User: The target is a RelE/ParE family toxin from a type II toxin-antitoxin system of Chromatiaceae.

Target sequence: MCCAVFHYRLLFQINKASHTWPHEPSSLLHDAAETELDQAVAYYESCRQGLGIELADEVYRSVSLAMAFPEAGSPCSMNTRRLLVRRFPFGVIYRVKGQIVQVVAVSDLRRRPGYWCDRLM

Starting nanobody binder: QVQLVESGGGLVQAGGSLRLSCAASGRIDSKAAWGWFRQAPGKEREFVAVVRVPNGSTDYAHSVKGRFTISRDNAKNTVYLQMNSLKPEDTAVYYCAVNIEEDGGKREEYWGQGTQVTVSS

Predicted complex (target, then binder):
Amino acid sequence: MCCAVFHYRLLFQINKASHTWPHEPSSLLHDAAETELDQAVAYYESCRQGLGIELADEVYRSVSLAMAFPEAGSPCSMNTRRLLVRRFPFGVIYRVKGQIVQVVAVSDLRRRPGYWCDRLM
Amino acid sequence: QVQLVESGGGLVQAGGSLRLSCAASGRIDSKAAWGWFRQAPGKEREFVAVVRVPNGSTDYAHSVKGRFTISRDNAKNTVYLQMNSLKPEDTAVYYCAVNIEEDGGKREEYWGQGTQVTVSS
């Protein structure tokens, strides 16, 4: 785990007690979505120190919004919704299963839409 | 059951200010979150601001931080969005939303019908 990935996960844990969410945020990312986020953080840190942490913060804000307002995202394929990540060419792809919001992708918007379909099974 | 009514939109010159109001009819519980979102023509709906009832915490879209302020008047069952230093790119329909916990622990999401804000250069 690179230092920037460790940093954003630590900041998430520190901020956890200051948030009042209907669901536990750290349990909501599909393993593949978490991997995509880690890879994106590492990439942007290679571009400029601290930039990957800024990306993680923007992704985290979008995840928090999906949890608070599941209907805010734009509908996309296979009963998923998308919230755009500010400043970066990424989207948070999530689905609602009952009262649970699951993030199925942290998607680079330059990739083919729907590539996450196998994660819904 | 909650109904939300937005008001305060209109036409304003760049650099000006507006205050949007969102009044709720119905019970807002201690676990609620109030949000403002906006949608410009041809664009996806985007987050603007949120205030969370339990701890009063707020968050803002990067593009409006420092210029917009969300606040809540519990006695009037109303949330406000003070918008200062307005720019033409702030032109959009602004929507109020609330997420509340209903009886039995189910969470419900309500949206207003929107109010138009137009910022002329």
């Amino acid at each position: 785990m690179c230092c920037a990935v460790f940093h954003y996960r630590l900041l998430f844990q520190i901020n956890k007690a200051s948030h009042t969410w209907p669901h536990e945020p750290s349990s909501l990312l599909h393993d593949a979505a978490e991997t995509e986020l880690d890879q994106a953080v590492a990439y942007y840190e290679s571009c400029r120190q601290g930039l990957g942490i800024e990306l993680a913060d923007e992704v985290y804000r979008s995840v928090s919004l999906a949890m608070a307002f599941p209907e805010a995202g734009s509908p996309c394929s296979m009963n998923t919704r998308r919230l755009l990540v500010r400043r970066f060419p990424f989207g948070v792809i999530y689905r609602v299963k009952g009262q649970i919001v699951q993030v199925v992708a942290v998607s680079d918007l330059r990739r083919r839409p729907g590539y996450w379909c196998d994660r819904l099974m | 059951q909650v109904q939300l009514v937005e008001s305060g939109g209109g036409l304003v010159q760049a650099g000006g200010s507006l205050r949007l109001s969102c009044a709720a009819s119905g019970r807002i519980d201690s676990k609620a979150a109030w949000g403002w979102f906006r949608q410009a023509p041809g664009k996806e709906r985007e987050f603007v601001a949120v205030v969370r009832v339990p701890n009063g915490s707020t968050d803002y879209a990067h593009s409006v931080k420092g210029r917009f302020t969300i606040s809540r008047d519990n006695a009037k069952n109303t949330v406000y969005l003070q918008m200062n230093s307005l720019k033409p790119e702030d032109t959009a329909v602004y929507y109020c939303a609330v997420n509340i916990e209903e009886d039995g622990g189910k969470r419900e999401e309500y949206w207003g019908q929107g109010t138009q804000v137009t910022v002329s250069s």

All structures and binding effects here come from computation, not measurement.

What happens on mutating the binder's arginine 107 to leucine?

Reply: The mutant ranks far worse. In the binder's CDR3 loop, Arg107 only grazes target Pro22 and Gln99, yet with leucine no reliable pose emerges. Such faint contacts don't explain the loss. The starting design remains the baseline.

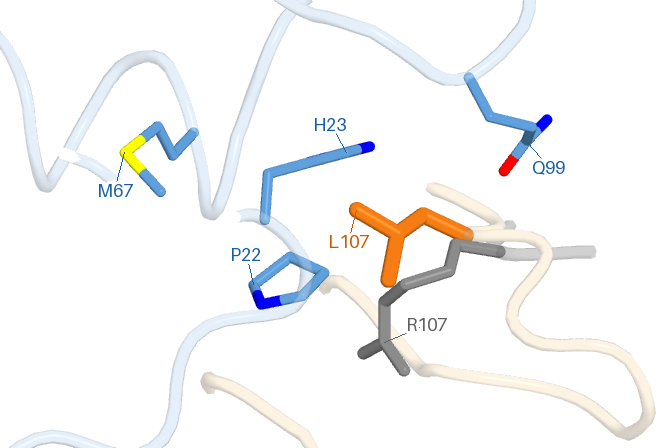
Arginine 107 to leucine, overlaid on the earlier pose near target Pro22 and Gln99, with the old side chain gray, the new orange and target residues blue. The close-ups each come from a single predicted structure, whose polar contacts are dashed; the discussion ignores those that don't recur across predictions.

User: What about asparagine 99 to glutamate?

Reply: Predicted affinity decreases sharply. Asn99 in CDR3 hydrogen-bonds to the backbone of target Ala68 and rests against Ala68 and Phe69. The mutant cannot be placed with confidence, perhaps because glutamate brings charge to a nonpolar patch and cannot donate a hydrogen bond.

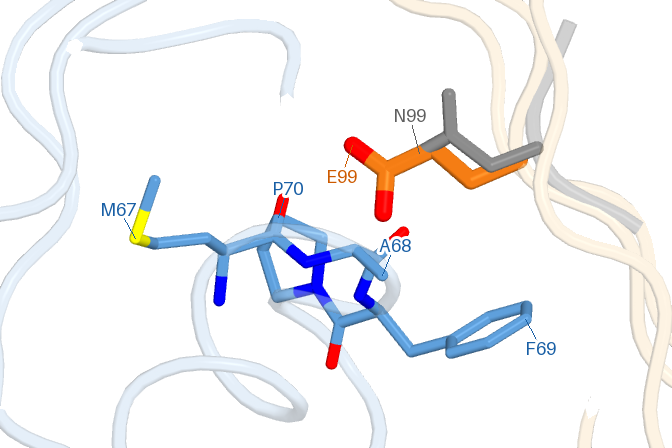
Asparagine 99 to glutamate, overlaid on the earlier pose beside target Ala68 and Phe69.

User: And alanine 97 to glycine with arginine 107 to glutamate?

Reply: This pair ranks far worse. No dependable binding geometry is found. Glycine removes the CDR3 methyl group that meets target Phe69, while glutamate reverses the charge near target Pro22 and Gln99. Either could be responsible.

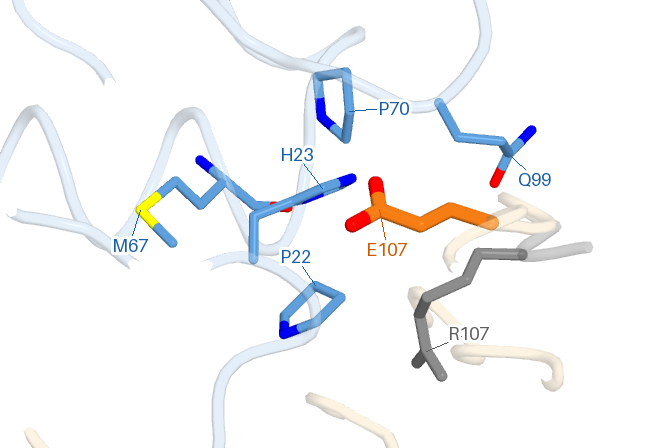
Arginine 107 to glutamate, overlaid on the earlier pose near target Pro22, His23 and Gln99.

User: How do proline 54 to isoleucine and threonine 58 to glutamate fare together?

Reply: They are predicted to boost binding, and both enter the baseline. Neither original CDR2 residue has a consistent target contact. Now Ile54 brushes target Ser18, and the backbone of Glu58 hydrogen-bonds to target Arg61 and Arg86. A negative charge may suit those arginines, and replacing proline may relax the loop, but the contributions can't be separated.

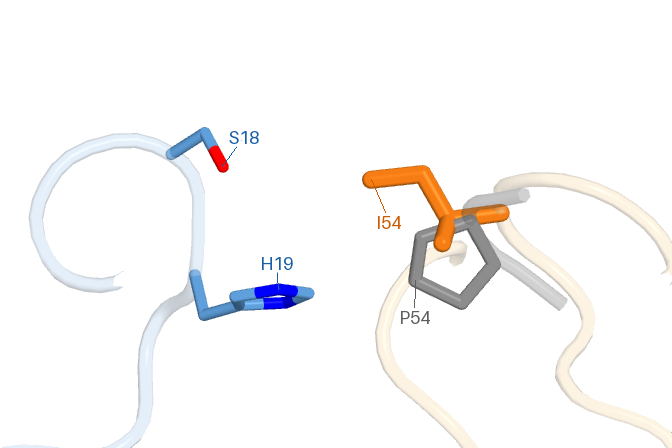
Proline 54 to isoleucine near target Ser18 and His19, with the old binder overlaid on the new pose.

User: What does arginine 52 to tryptophan do?

Reply: The modelled interaction gets stronger, so this mutation is kept too. Arg52 in CDR2 hydrogen-bonds to the backbone of target Arg61, but puts like charges close together. Tryptophan instead lies against the target's helical Ser64, Leu65 and Ala68, and binder Ser57 gains a hydrogen bond to target Arg61. Relieving repulsion while covering a largely nonpolar surface plausibly explains the gain.

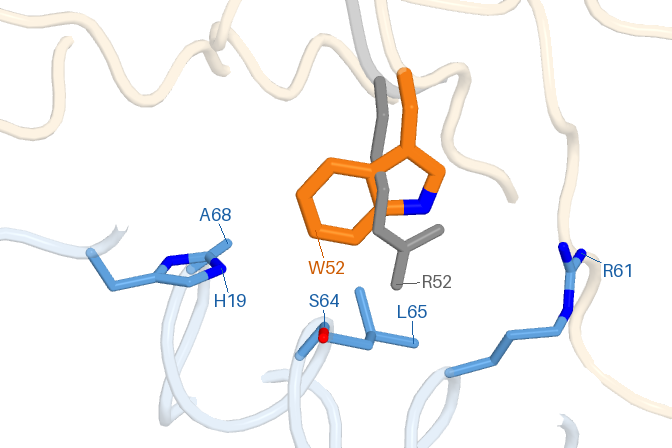
Arginine 52 to tryptophan, with target Arg61, Ser64, Leu65 and Ala68.

User: And alanine 33 to tryptophan?

Reply: This is predicted to diminish binding greatly. Ala33 in CDR1 sits against target Phe69, and the mutant has no convincing pose. There is probably too little room for the bulky ring.

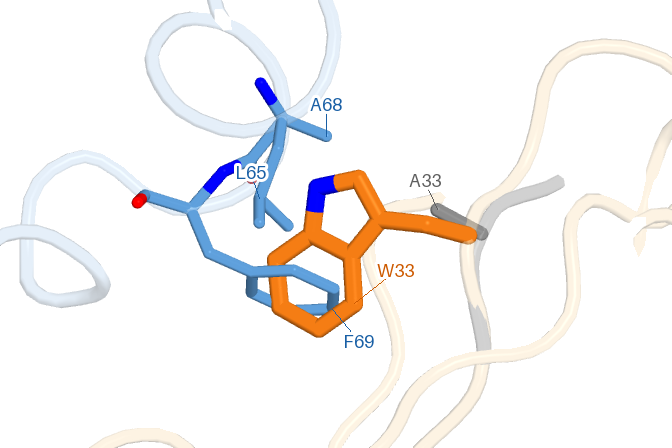
Alanine 33 to tryptophan, overlaid on the earlier pose beside target Leu65, Ala68 and Phe69.

User: How about arginine 107 to serine?

Reply: Predicted affinity is essentially unchanged, and the baseline keeps arginine. Binder Arg107 now leans on target Thr20, whereas serine just skims target His23. The long, charged side chain seems to offer little net benefit.

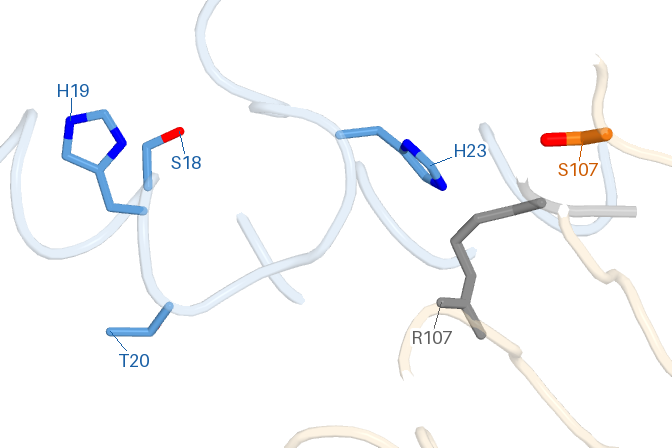
Arginine 107 to serine, with target Thr20 and His23.

User: What follows from tryptophan 52 to glutamine plus glutamate 58 to glutamine?

Reply: The modelled interaction gets much weaker. Binder residue 52 trades the target helix for Thr20, and residue 58 loses its backbone hydrogen bond to target Arg61. The binder shifts, breaking framework contacts from Phe37 and Arg45 to target Glu71 and from Phe47 to target Ala72. New contacts, including a salt bridge from binder Glu44 to target Arg82, apparently don't compensate. Losing the aromatic ring is a plausible cause, though not an isolated one.

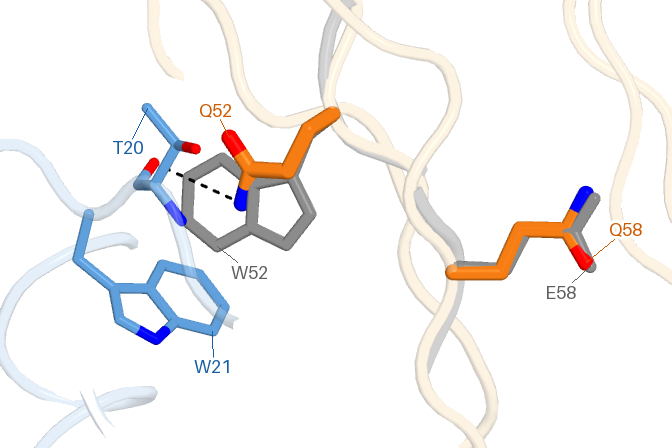
Tryptophan 52 to glutamine and glutamate 58 to glutamine, with target Thr20 and Trp21 and the old binder overlaid on the new pose.

User: And valine 50 to glycine with valine 98 to isoleucine?

Reply: The mutant ranks worse. In CDR2, both position 50 and Trp52 lose contact with target Leu65, although binder Arg107 picks up target Trp21. Binder residue 98 hardly reaches target Phe69 either way. That suggests poorer packing around Leu65, without clearing the isoleucine.

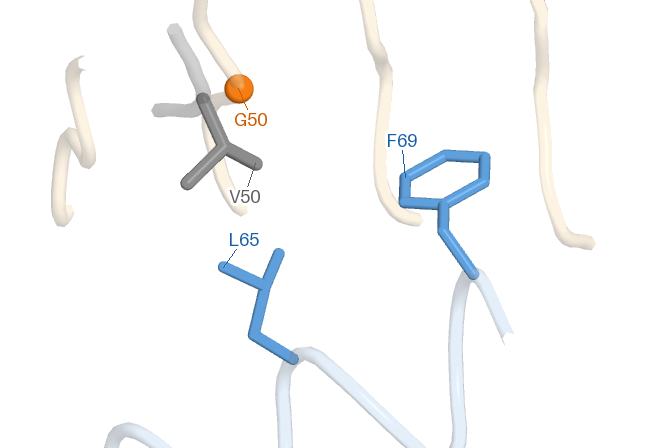
Valine 50 to glycine, with target Leu65 and Phe69.

User: What about alanine 33 to valine with asparagine 99 to arginine?

Reply: Predicted affinity decreases steeply. Both new side chains touch target Ala68 and Phe69, and arginine also reaches Pro70, but the hydrogen bond to the Ala68 backbone disappears. Binder Phe37 and Ser57 also lose target Glu71 and Arg61, respectively. Crowding or the missing bonds may outweigh the added packing.

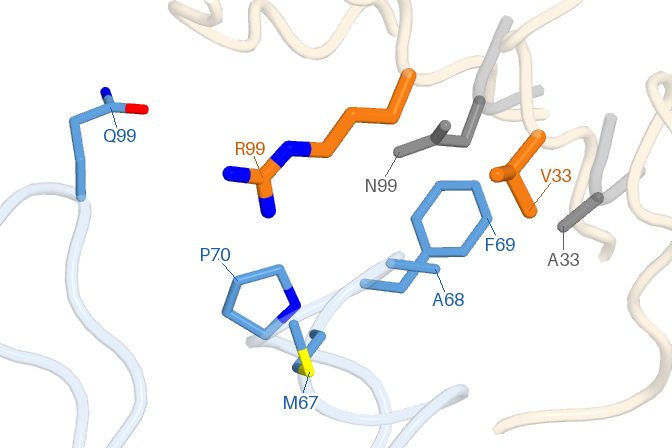
Asparagine 99 to arginine and alanine 33 to valine, with target Ala68, Phe69 and Pro70.

User: How does arginine 107 to glutamine fare?

Reply: It ranks better and becomes the baseline. Where arginine meets target Thr20, glutamine settles against His23 and Met67. Binder Lys31 gains contact with target Pro22 and His23, and binder Trp52 gains target Trp21 while losing Ala68. The contacts from binder Ala33 to target Phe69 and binder Ser57 to target Arg61 also go. A neutral, polar side chain longer than serine may fit this spot best.

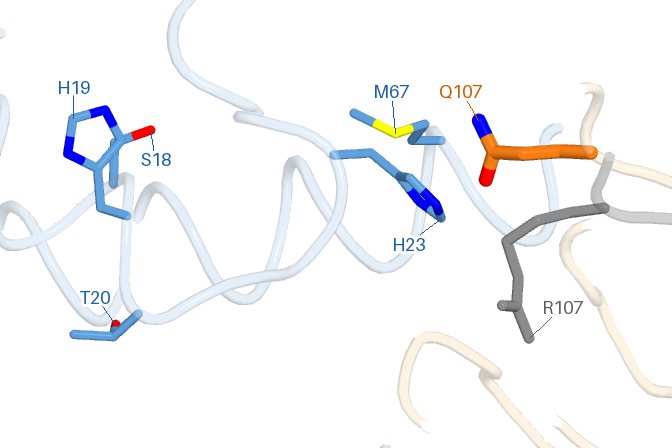
Arginine 107 to glutamine, with target Thr20, His23 and Met67.

User: And lysine 31 to asparagine with valine 98 to leucine?

Reply: Together they are predicted to diminish binding substantially. Lys31 in CDR1 lies along target Pro22 and His23, while the shorter asparagine only brushes that loop. Binder Trp52 loses target Pro22 and Arg61 but regains Ala68, and binder residue 98 stays at the fringe of target Phe69. Lysine's reach may matter, though either mutation could contribute.

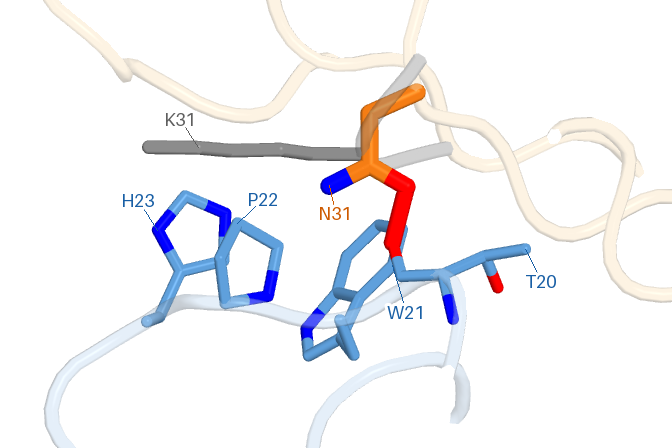
Lysine 31 to asparagine, with target Thr20, Trp21, Pro22 and His23.

User: What happens with alanine 97 to valine and glutamate 101 to isoleucine?

Reply: The modelled interaction becomes far weaker. Valine still meets target Phe69, but isoleucine cannot keep the hydrogen bond from Glu101 in CDR3 to target His23. Binder Lys31 also leaves target Pro22 and His23, and binder Val50 leaves target Leu65, despite gains elsewhere. The lost bond, valine's bulk or both could be responsible.

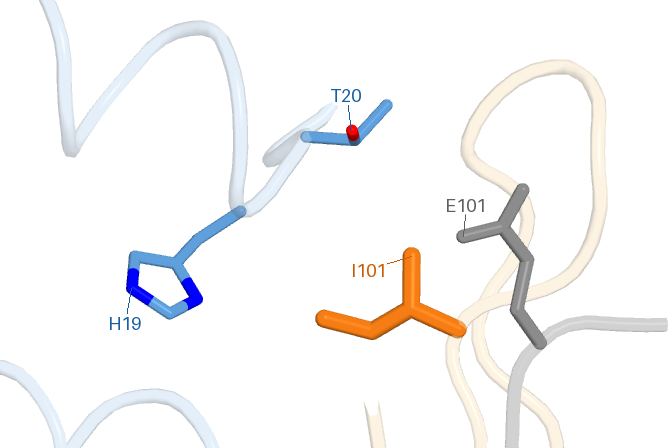
Glutamate 101 to isoleucine, with target His19 and Thr20 and the old binder overlaid on the new pose.

User: How about asparagine 55 to glycine with serine 57 to glycine?

Reply: That mutant ranks much worse. In CDR2, Asn55 lightly touches target Thr20 and Trp21, and Ser57 rests on that tryptophan. Neither glycine holds a contact, and binder Lys31 and Trp52 both lose target Pro22. The glycines may make the loop too flexible as well as removing packing surface.

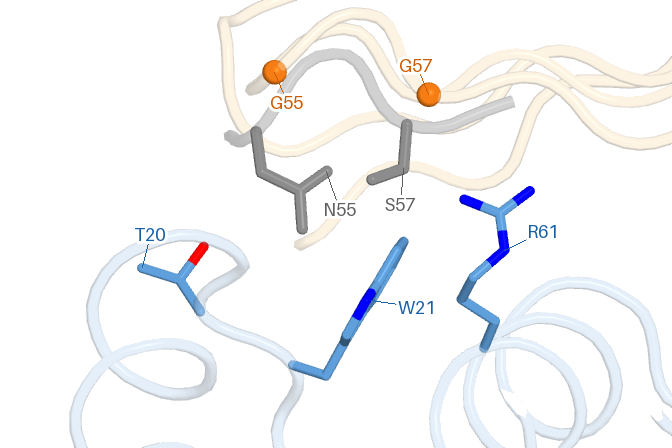
Serine 57 to glycine and asparagine 55 to glycine, with target Thr20, Trp21 and Arg61.

User: And serine 57 to arginine?

Reply: Predicted affinity decreases greatly. Arginine keeps serine's contact with target Trp21, adding a hydrogen bond to target His19 and a salt bridge to target Asp57. However, binder Lys31 and Glu101 lose target His23, and binder Trp52 loses target Arg61. The local gains seem to cost more across the rest of the interface.

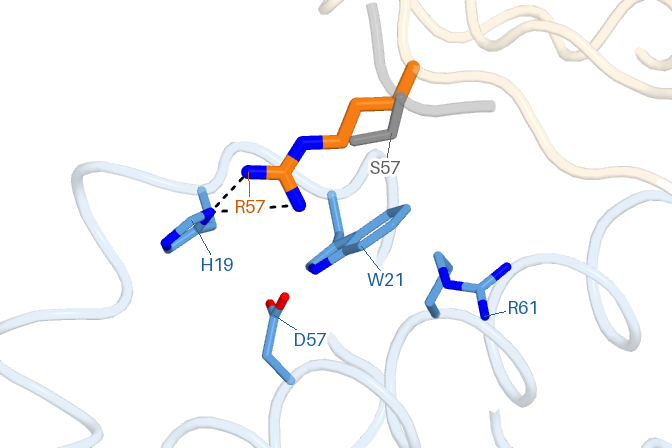
Serine 57 to arginine, with target His19, Trp21, Asp57 and Arg61.

User: Which design ranks best overall?

Reply: The one combining arginine 52 to tryptophan, proline 54 to isoleucine, threonine 58 to glutamate and arginine 107 to glutamine. It ranks far better than the start, and its interface is predicted with confidence.

Final sequence: QVQLVESGGGLVQAGGSLRLSCAASGRIDSKAAWGWFRQAPGKEREFVAVVWVINGSEDYAHSVKGRFTISRDNAKNTVYLQMNSLKPEDTAVYYCAVNIEEDGGKQEEYWGQGTQVTVSS

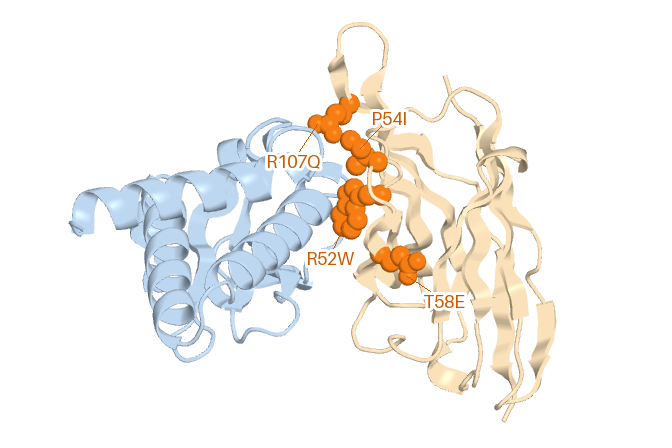
The final complex, with the target pale blue, the binder pale orange and side chains that differ from the start as orange spheres.

User: What does this target want from a binder?

Reply: The predictions favor nonpolar cover for target Leu65 and Phe69, supplied by binder Phe37, Phe47, Val50 and an aromatic Trp52. Nearby, they favor small alanines at binder positions 33 and 97, and Asn99 to hydrogen-bond with the target's Ala68 backbone.

Along the target loop from Trp21 to His23, they favor the binder's long Lys31, small Ser57, hydrogen-bonding Glu101 and neutral, polar Gln107. The binder's Glu58 backbone engages target Arg61 and Arg86, while framework Glu44 and Arg45 form salt bridges with target Arg81 and Glu71. Evidence for binder positions 31, 50, 58, 97 and 101 comes from paired mutations, and the framework's role rests on contacts alone.

In the binder, the predictions argue against bulk at 33, arginine at 52 or 57, charge at 99, leucine at 107 and glycines replacing CDR2 contact residues. They also caution against adding a local contact at the expense of the hold on target His23.